# Fitting an antibody to an acidic site on acyl carrier protein

This site on a clostridial acyl carrier protein mixes exposed hydrophobic side chains with many aspartates and glutamates. A binder has to cover the greasy patches without stripping water from carboxylates that it cannot partner.

Target sequence: MTIDKIKEVLADHLDMDTAGITSETTFDDLGIDSLETVEIMMELEDEFGIEISVADVGKTVGSLVEYIDSKKE

Starting antibody Fv: VH: QVQLVQSGAEVKKPGASVKVSCKASGYTFTDSFINWMRQAPGQGLEWMGWISARRGRTKYADKFQGRVTFTLDTSISTAYMELSRLRSDDTAVYYCAREKRGSGVFDYWGQGTLVTVSS VL: DVVMTQSPLSLPVTLGQPASISCRSSQSLLDINGNTYLHWYLQKPGQSPQLLIYKVSNRASGVPDRFSGSGSGTDFTLKISRVEAEDVGVYYCMQILDGLATFGQGTKLEIK

A model of the two together, with the target as the first chain:
Amino acid sequence: MTIDKIKEVLADHLDMDTAGITSETTFDDLGIDSLETVEIMMELEDEFGIEISVADVGKTVGSLVEYIDSKKE
Amino acid sequence: QVQLVQSGAEVKKPGASVKVSCKASGYTFTDSFINWMRQAPGQGLEWMGWISARRGRTKYADKFQGRVTFTLDTSISTAYMELSRLRSDDTAVYYCAREKRGSGVFDYWGQGTLVTVSS
Amino acid sequence: DVVMTQSPLSLPVTLGQPASISCRSSQSLLDINGNTYLHWYLQKPGQSPQLLIYKVSNRASGVPDRFSGSGSGTDFTLKISRVEAEDVGVYYCMQILDGLATFGQGTKLEIK
Repeated sequence: MTIDKIKEVLADHLDMDTAGITSETTFDDLGIDSLETVEIMMELEDEFGIEISVADVGKTVGSLVEYIDSKKE
Repeated sequence: QVQLVQSGAEVKKPGASVKVSCKASGYTFTDSFINWMRQAPGQGLEWMGWISARRGRTKYADKFQGRVTFTLDTSISTAYMELSRLRSDDTAVYYCAREKRGSGVFDYWGQGTLVTVSS
Repeated sequence: DVVMTQSPLSLPVTLGQPASISCRSSQSLLDINGNTYLHWYLQKPGQSPQLLIYKVSNRASGVPDRFSGSGSGTDFTLKISRVEAEDVGVYYCMQILDGLATFGQGTKLEIK
């Protein structure tokens, strides 16, 4: 659900298959750096209709899922 | 060898617009962000924003939001900065700089483009 | 907005002597992943800026080892162990937290 949408955005931005991405996967594992992270978060803001403070997001896909779900409430 | 070549100097009147080009060579253009800075005469550097050469997404400094537009022509590895409703205090040298893969590091800079706004 | 404050703004130095430039941020530059995107640029007279130090302490390609960077959190320092004539110019620190960059005011280094 939330994680599936996140994986879809990540796959699209990185031109990669999401098969190896889990909640434990870090953004460092994916080779994502400073502005790529900001760009991806802006895409997720559009997708979920929320505001994302990049500084408050943890380093794993799972922490991003939790952050986004908390903003949807 | 990585190189960013900017368009030539411009003289504009207040209220006009200017469009500065930044042609990249020596690397895969779409693996980068292009950041734009300016420097008024005798003053320091001021960041204006970035554009993702891969996705076209933009971020603008608040000061320029609503007046600046970044665009791309990826077929010729070129980024553009257009600044509208020019004022005399927009007189500056405008720079583009490459940021590889969103690293946060501006490792190659264009030669600068002087834009003079005078009545 | 993150404000970057450099000191001194003017730095006359005797050739061969050390130089030190301070850069302070209005908030911590440490990101959630433990990275600090604090960089130093040198603008020599009549030239475009050039990258000198990235991520606090890493020298860019071709930068002599007499240049070093240090610091954490809100306090950062650029040091030149022995100033040479080619080091003349304006030094800028820059941060880029959350994709929003700001520069310090610049420090003009001159040989006295």

All structures and outcomes here are computed, not measured, and reflect how a prediction model rates each interface. Numbering is sequential along each chain. Each step alters the reference, meaning the best design so far, and only improvements are carried forward.

## Step 1: heavy-chain F33R + light-chain N33Q

Heavy-chain F33 in CDR-H1 rests against target L35, E36 and E39, while light-chain N33 in CDR-L1 grazes target K59. What is the expected effect of this pair on binding?

Result: It is expected to diminish binding. No reliable pose emerges. Losing the ring over target L35 may outweigh any attraction to the acids, but neither substitution is tested alone.

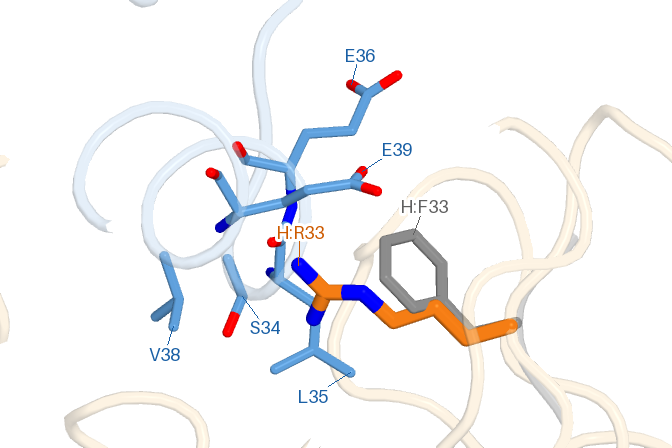
Heavy-chain F33R is overlaid on the reference pose, with the old side chain gray, the new one orange, and target S34, L35, E36, V38 and E39 blue. Each close-up shows one of several predicted models, with close polar atoms joined by dashes; the text goes by what most predictions agree on, which may be fewer bonds.

## Step 2: light-chain D98H

Light-chain D98 in CDR-L3 lightly touches target V38, V54 and A55. Is D98H a gain-of-affinity substitution?

Result: No, predicted affinity is about the same. Histidine settles against target V54 and A55, but the closer contact apparently adds little.

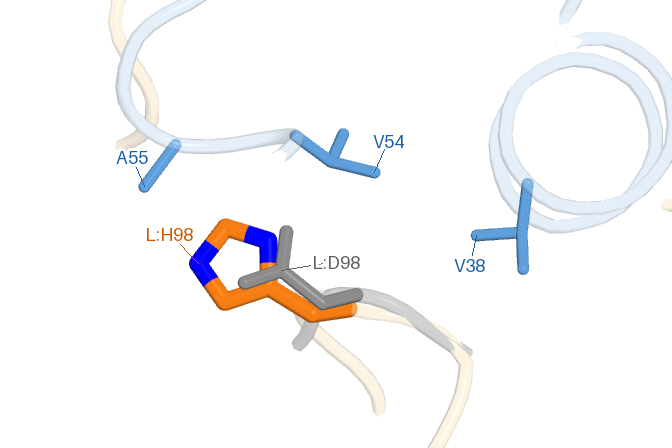
Light-chain D98H is shown with target V38, V54 and A55.

## Step 3: heavy-chain W50T

Heavy-chain W50 in CDR-H2 covers target L35 and V38. Does the antibody bind better with threonine here?

Result: No, it is predicted to bind worse. The new contacts are uncertain, but threonine is probably too small to cover this hydrophobic patch.

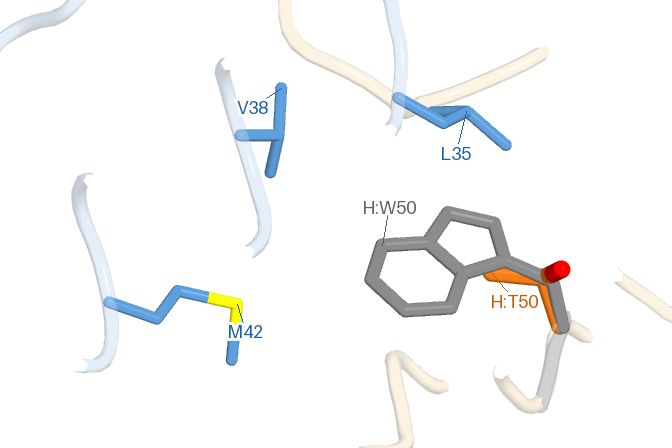
Heavy-chain W50T is overlaid on the reference pose beside target L35, V38 and M42.

## Step 4: heavy-chain W50M + G102H

Heavy-chain W50 lies against target L35 and V38, and G102 in CDR-H3 skims target D33, S34 and E36. In the model, does this pair tighten or loosen the complex?

Result: It loosens the modelled complex, leaving no dependable pose. Methionine lacks tryptophan's broad face and histidine may crowd the loop, so either could contribute.

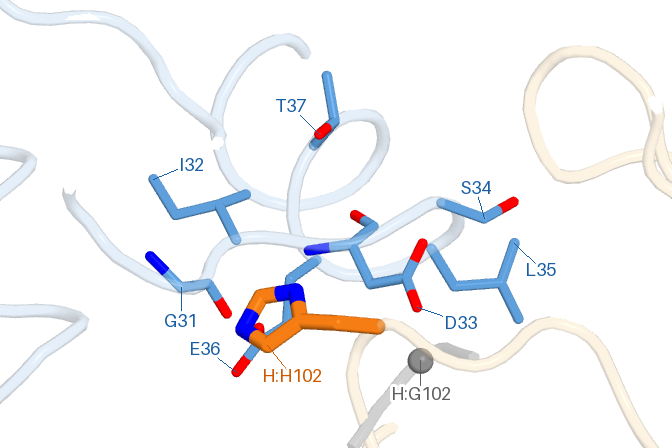
Heavy-chain G102H is overlaid on the reference pose near target residues G31 through T37.

## Step 5: heavy-chain F33M + R54K

Heavy-chain F33 contacts target L35, E36 and E39. In CDR-H2, R54 hydrogen-bonds to the backbone of target H13 and forms a salt bridge with target D15. What happens to binding with both substitutions?

Result: Predicted binding deteriorates. The pose is unresolved. Lysine keeps the positive charge, so the lost ring is the likelier cause, though this step cannot separate them.

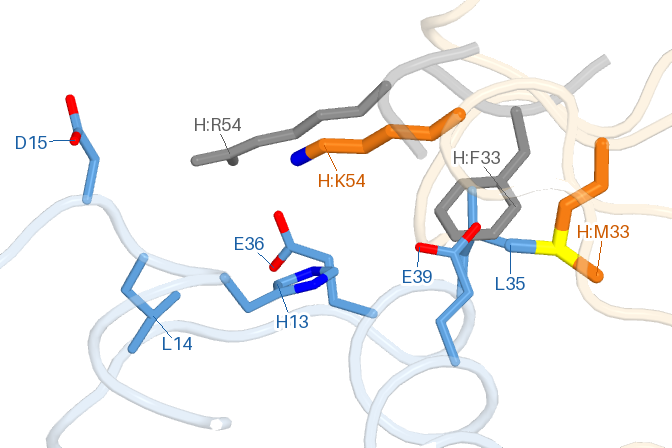
Heavy-chain F33M + R54K is shown with target H13, L14, D15, L35, E36 and E39.

## Step 6: light-chain I32Y

Light-chain I32 in CDR-L1 leans on target loop residues V57 and G58. Is tyrosine likely to reinforce the interaction?

Result: No, the predicted interaction stays about level. Tyrosine meets target F27 and T37 instead, while heavy-chain F33 loses contact with target E36. This looks like an even trade.

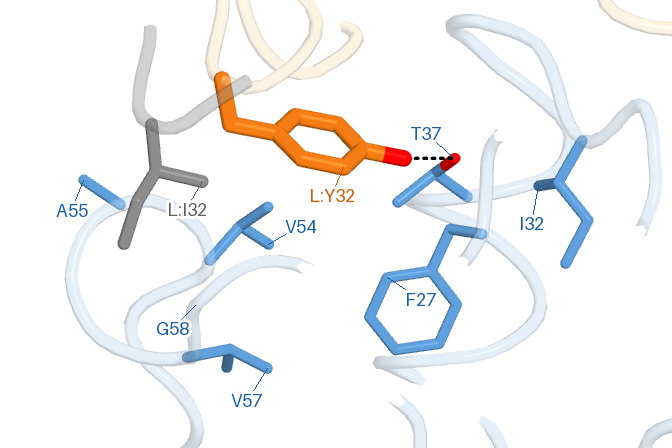
Light-chain I32Y is shown with target F27, I32, T37, V54, A55, V57 and G58.

## Step 7: heavy-chain E99D

Heavy-chain E99 in CDR-H3 sits against target L35. What effect is expected from shortening it to aspartate?

Result: Essentially no effect on binding is expected. Aspartate keeps the charge and scarcely reaches target L35, suggesting that glutamate's packing contributes little.

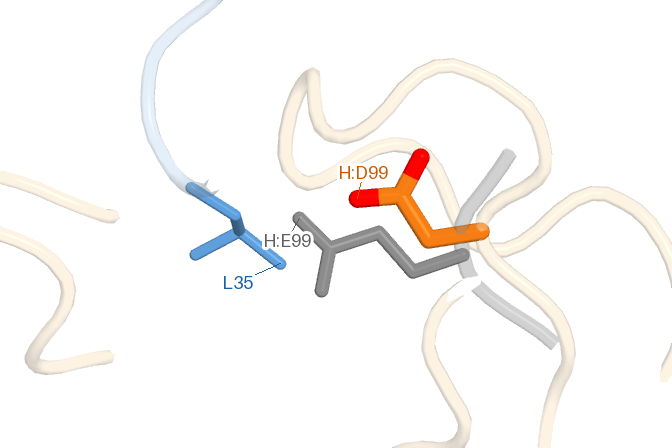
Heavy-chain E99D is shown with target L35.

## Step 8: heavy-chain R57Y

Heavy-chain R57 in CDR-H2 lies along target E39 and M42 and forms salt bridges with E43 and D46. Is R57Y a gain-of-affinity substitution?

Result: Yes, predicted affinity improves, and this variant becomes the reference. Tyrosine lies against target E39, M42 and E43 and hydrogen-bonds to D46. A rigid ring with a polar tip may suit this helix face better than exposed salt bridges, which compete with water.

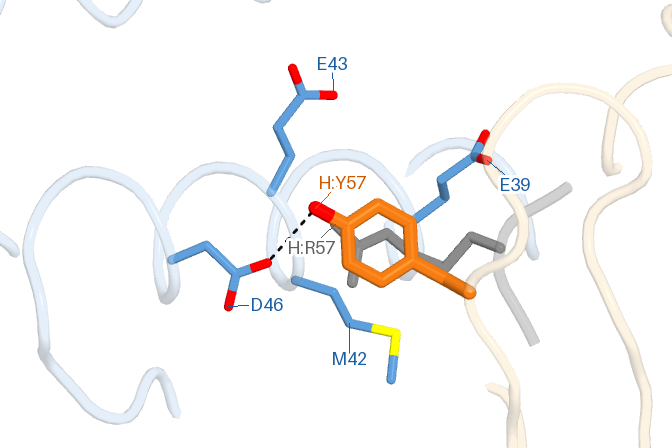
Heavy-chain R57Y is shown with target E39, M42, E43 and D46.

## Step 9: heavy-chain W50A

Heavy-chain W50 still covers target L35 and V38. Does the antibody bind better with alanine here?

Result: No, predicted binding is far worse. There is no trustworthy pose, but reducing the indole to a methyl group presumably leaves the hydrophobic patch bare.

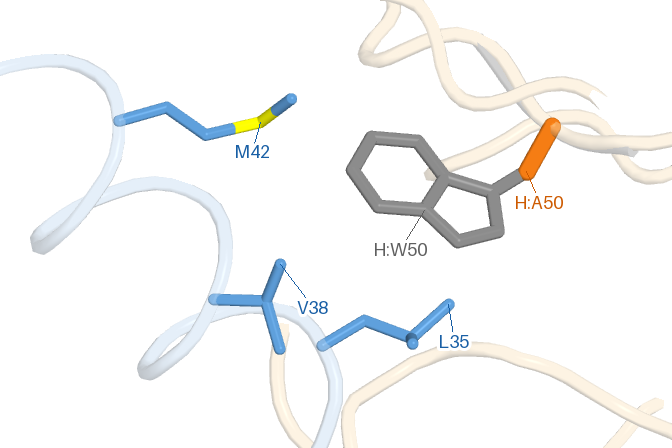
Heavy-chain W50A is overlaid on the reference pose beside target L35, V38 and M42.

## Step 10: heavy-chain T58M + G102Y

Heavy-chain T58 in CDR-H2 brushes target M42, and heavy-chain G102 shares a backbone-to-backbone hydrogen bond with target L35. Does this pair tighten or loosen the modelled complex?

Result: It greatly loosens the modelled complex, and the new contacts cannot be assigned. Both pairs that put a ring at heavy-chain 102 fare poorly, hinting that space is tight, although neither isolates that position.

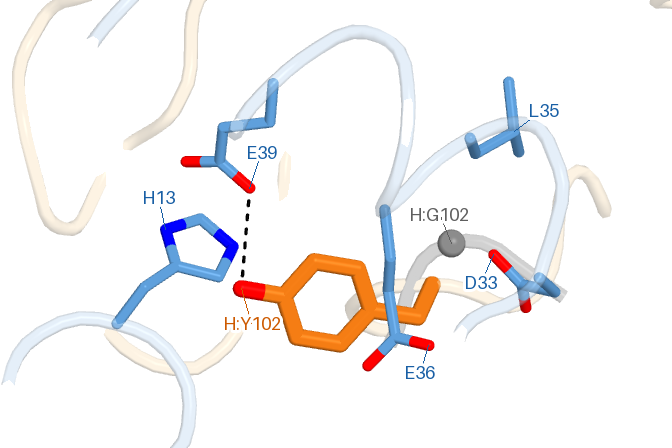
Heavy-chain G102Y is shown with target H13, D33, L35, E36 and E39.

## Step 11: heavy-chain R54K

In the current reference, heavy-chain R54 hydrogen-bonds to the backbone of target H13. What happens to binding when lysine replaces it?

Result: Predicted binding improves greatly, and R54K joins R57Y in the reference. Lysine keeps the hydrogen bond, rests against target H13 and makes the salt bridge to D15 that arginine has in the starting design. Its compact charged tip may fit here more easily. This points to F33M as the liability in step 5, though the background differs.

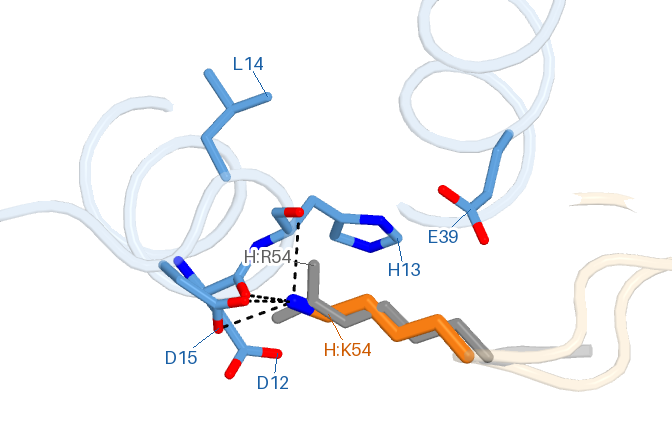
Heavy-chain R54K is shown with target D12, H13, L14, D15 and E39.

## Step 12: heavy-chain E99T + light-chain N35A

Heavy-chain E99 touches target L35 and lies near the likewise negative target D33. Light-chain N35 in CDR-L1 grazes target D28. Is this pair likely to reinforce the interaction?

Result: Yes, it is predicted to, and both substitutions enter the reference. Threonine still touches target L35, while alanine makes no lasting contact. Light-chain D31 gains a hydrogen bond to target S34, and light-chain N33 meets target F27. Relief of charge repulsion is plausible and fits the neutral outcome of E99D, but neither substitution can take sole credit.

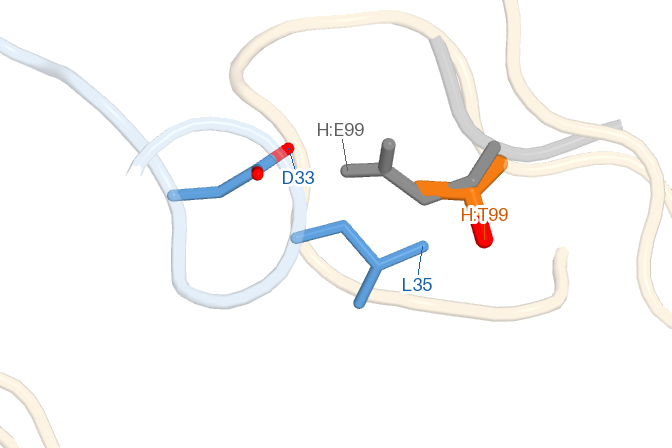
Heavy-chain E99T is shown with target D33 and L35.

## Step 13: light-chain Y37H

Light-chain Y37 in CDR-L1 presses against target D33 and S34. How is histidine expected to affect binding?

Result: It is expected to diminish binding. Histidine only just reaches target S34, which loses hydrogen bonds to light-chain D31, D98 and G99 and gains one to the light-chain I96 backbone. Light-chain N33 also picks up target D28. The smaller ring probably cannot replace tyrosine's packing.

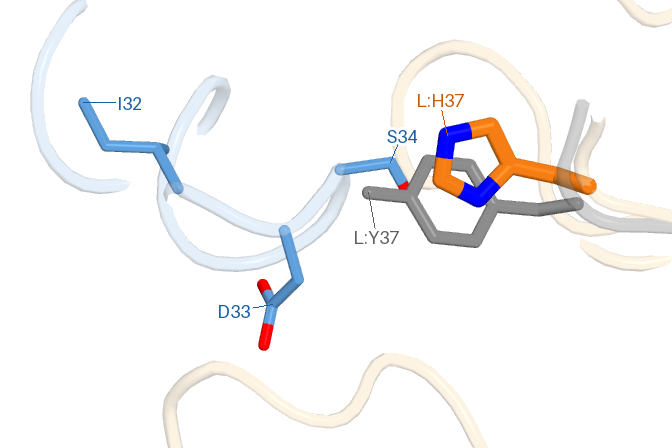
Light-chain Y37H is shown with target I32, D33 and S34.

## Step 14: light-chain L30D

Light-chain L30 in CDR-L1 makes glancing contact with target K59. Does aspartate here raise affinity?

Result: No, computed affinity is essentially unchanged. Aspartate finds no steady partner, despite the nearby lysine. Contacts elsewhere shift and seem to cancel: for example, heavy-chain R55 gains a salt bridge to target E43, while light-chain D31 loses its bond to target S34.

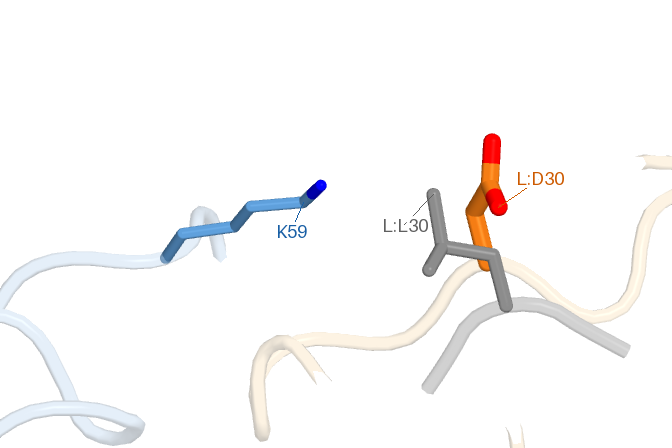
Light-chain L30D is shown with target K59.

## Step 15: light-chain D98N

Light-chain D98 now touches target V54 and hydrogen-bonds through its backbone to target S34. Does the antibody bind better with asparagine?

Result: No, predicted binding is about the same. Asparagine keeps both contacts, which apparently need no charge. Light-chain I32 exchanges target V57 for T37.

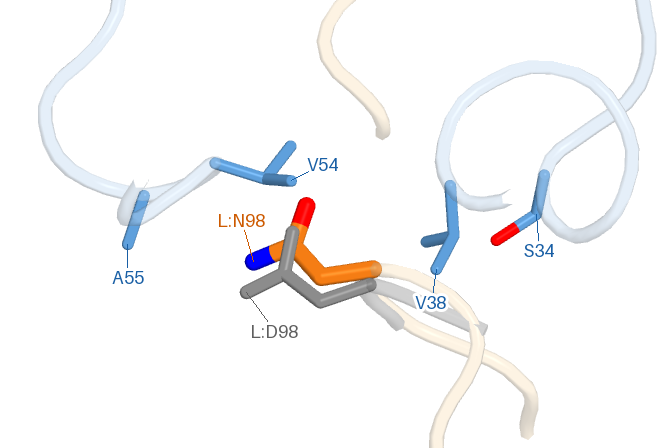
Light-chain D98N is shown with target S34, V38, V54 and A55.

## Step 16: light-chain L97T

Light-chain L97 in CDR-L3 skims target S34. Does threonine tighten or loosen the complex?

Result: Neither; modelled binding stays about level. Threonine has no persistent target contact. Target S34 trades hydrogen bonds to light-chain D31, D98 and G99 for one to the light-chain I96 backbone, and some packing is gained nearby. The same trade occurs in step 13, so the loss there more likely comes from removing tyrosine.

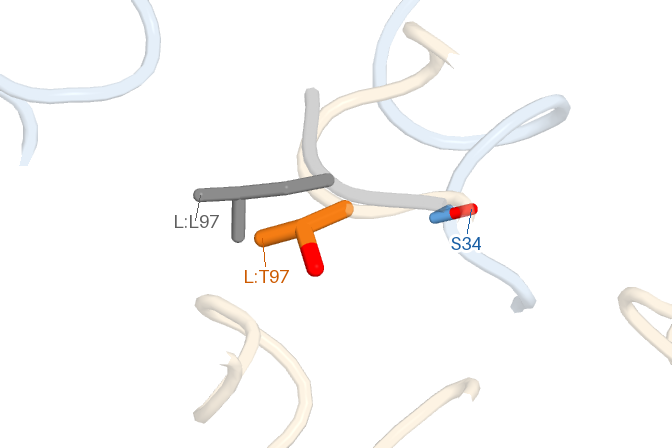
Light-chain L97T is shown with target S34.

## Step 17: light-chain I96W

Light-chain I96 in CDR-L3 nestles against target L35. What happens to binding with tryptophan here?

Result: Predicted binding deteriorates sharply. Tryptophan still touches target L35 and hydrogen-bonds to S34, and heavy-chain W50 gains target M42. However, the light-chain D98 and G99 backbones release target S34, and heavy-chain Y57 loses its packing against target E43. The bulky ring may displace its neighbours, but the contacts alone do not explain so large a drop.

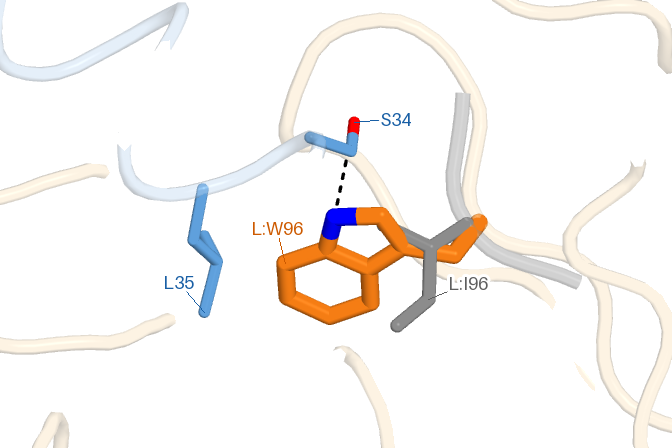
Light-chain I96W is shown with target S34 and L35.

## Heavy-chain R54K + R57Y + E99T + light-chain N35A

The best design overall is the reference from step 12, which is predicted to bind far better than the start and has a confidently modelled interface.

Final sequence: VH: QVQLVQSGAEVKKPGASVKVSCKASGYTFTDSFINWMRQAPGQGLEWMGWISAKRGYTKYADKFQGRVTFTLDTSISTAYMELSRLRSDDTAVYYCARTKRGSGVFDYWGQGTLVTVSS VL: DVVMTQSPLSLPVTLGQPASISCRSSQSLLDINGATYLHWYLQKPGQSPQLLIYKVSNRASGVPDRFSGSGSGTDFTLKISRVEAEDVGVYYCMQILDGLATFGQGTKLEIK

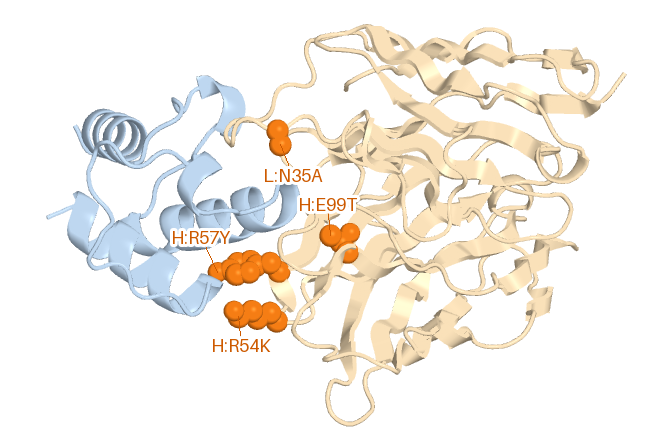
The whole complex shows the target in pale blue and the binder in pale orange, with side chains that differ from the start as orange spheres.

## What this target wants from a binder

The predictions favor enclosing target L35 with heavy-chain F33, W50 and T99 and light-chain I96: aromatic rings at the first two positions and moderate size at the others. Beside target D33 and S34, they favor tyrosine at light-chain 37. Paired substitutions also suggest an uncharged residue at heavy-chain 99 and glycine at 102, where the CDR-H3 backbone hydrogen-bonds to target D33.

Among the other acids, the best model pairs heavy-chain K54 with target D15, heavy-chain R55 with target D12, and heavy-chain R101 with target E36 and E39, though those two arginines are never varied. Shape matters alongside charge, since lysine is preferred to arginine at heavy-chain 54, and tyrosine to arginine at heavy-chain 57, over target M42.

The predictions argue against shrinking heavy-chain W50 or light-chain Y37, placing tryptophan at light-chain 96 and, less certainly, replacing heavy-chain F33 or enlarging G102. The substitutions tried at light-chain 30, 32, 97 and 98 make little predicted difference.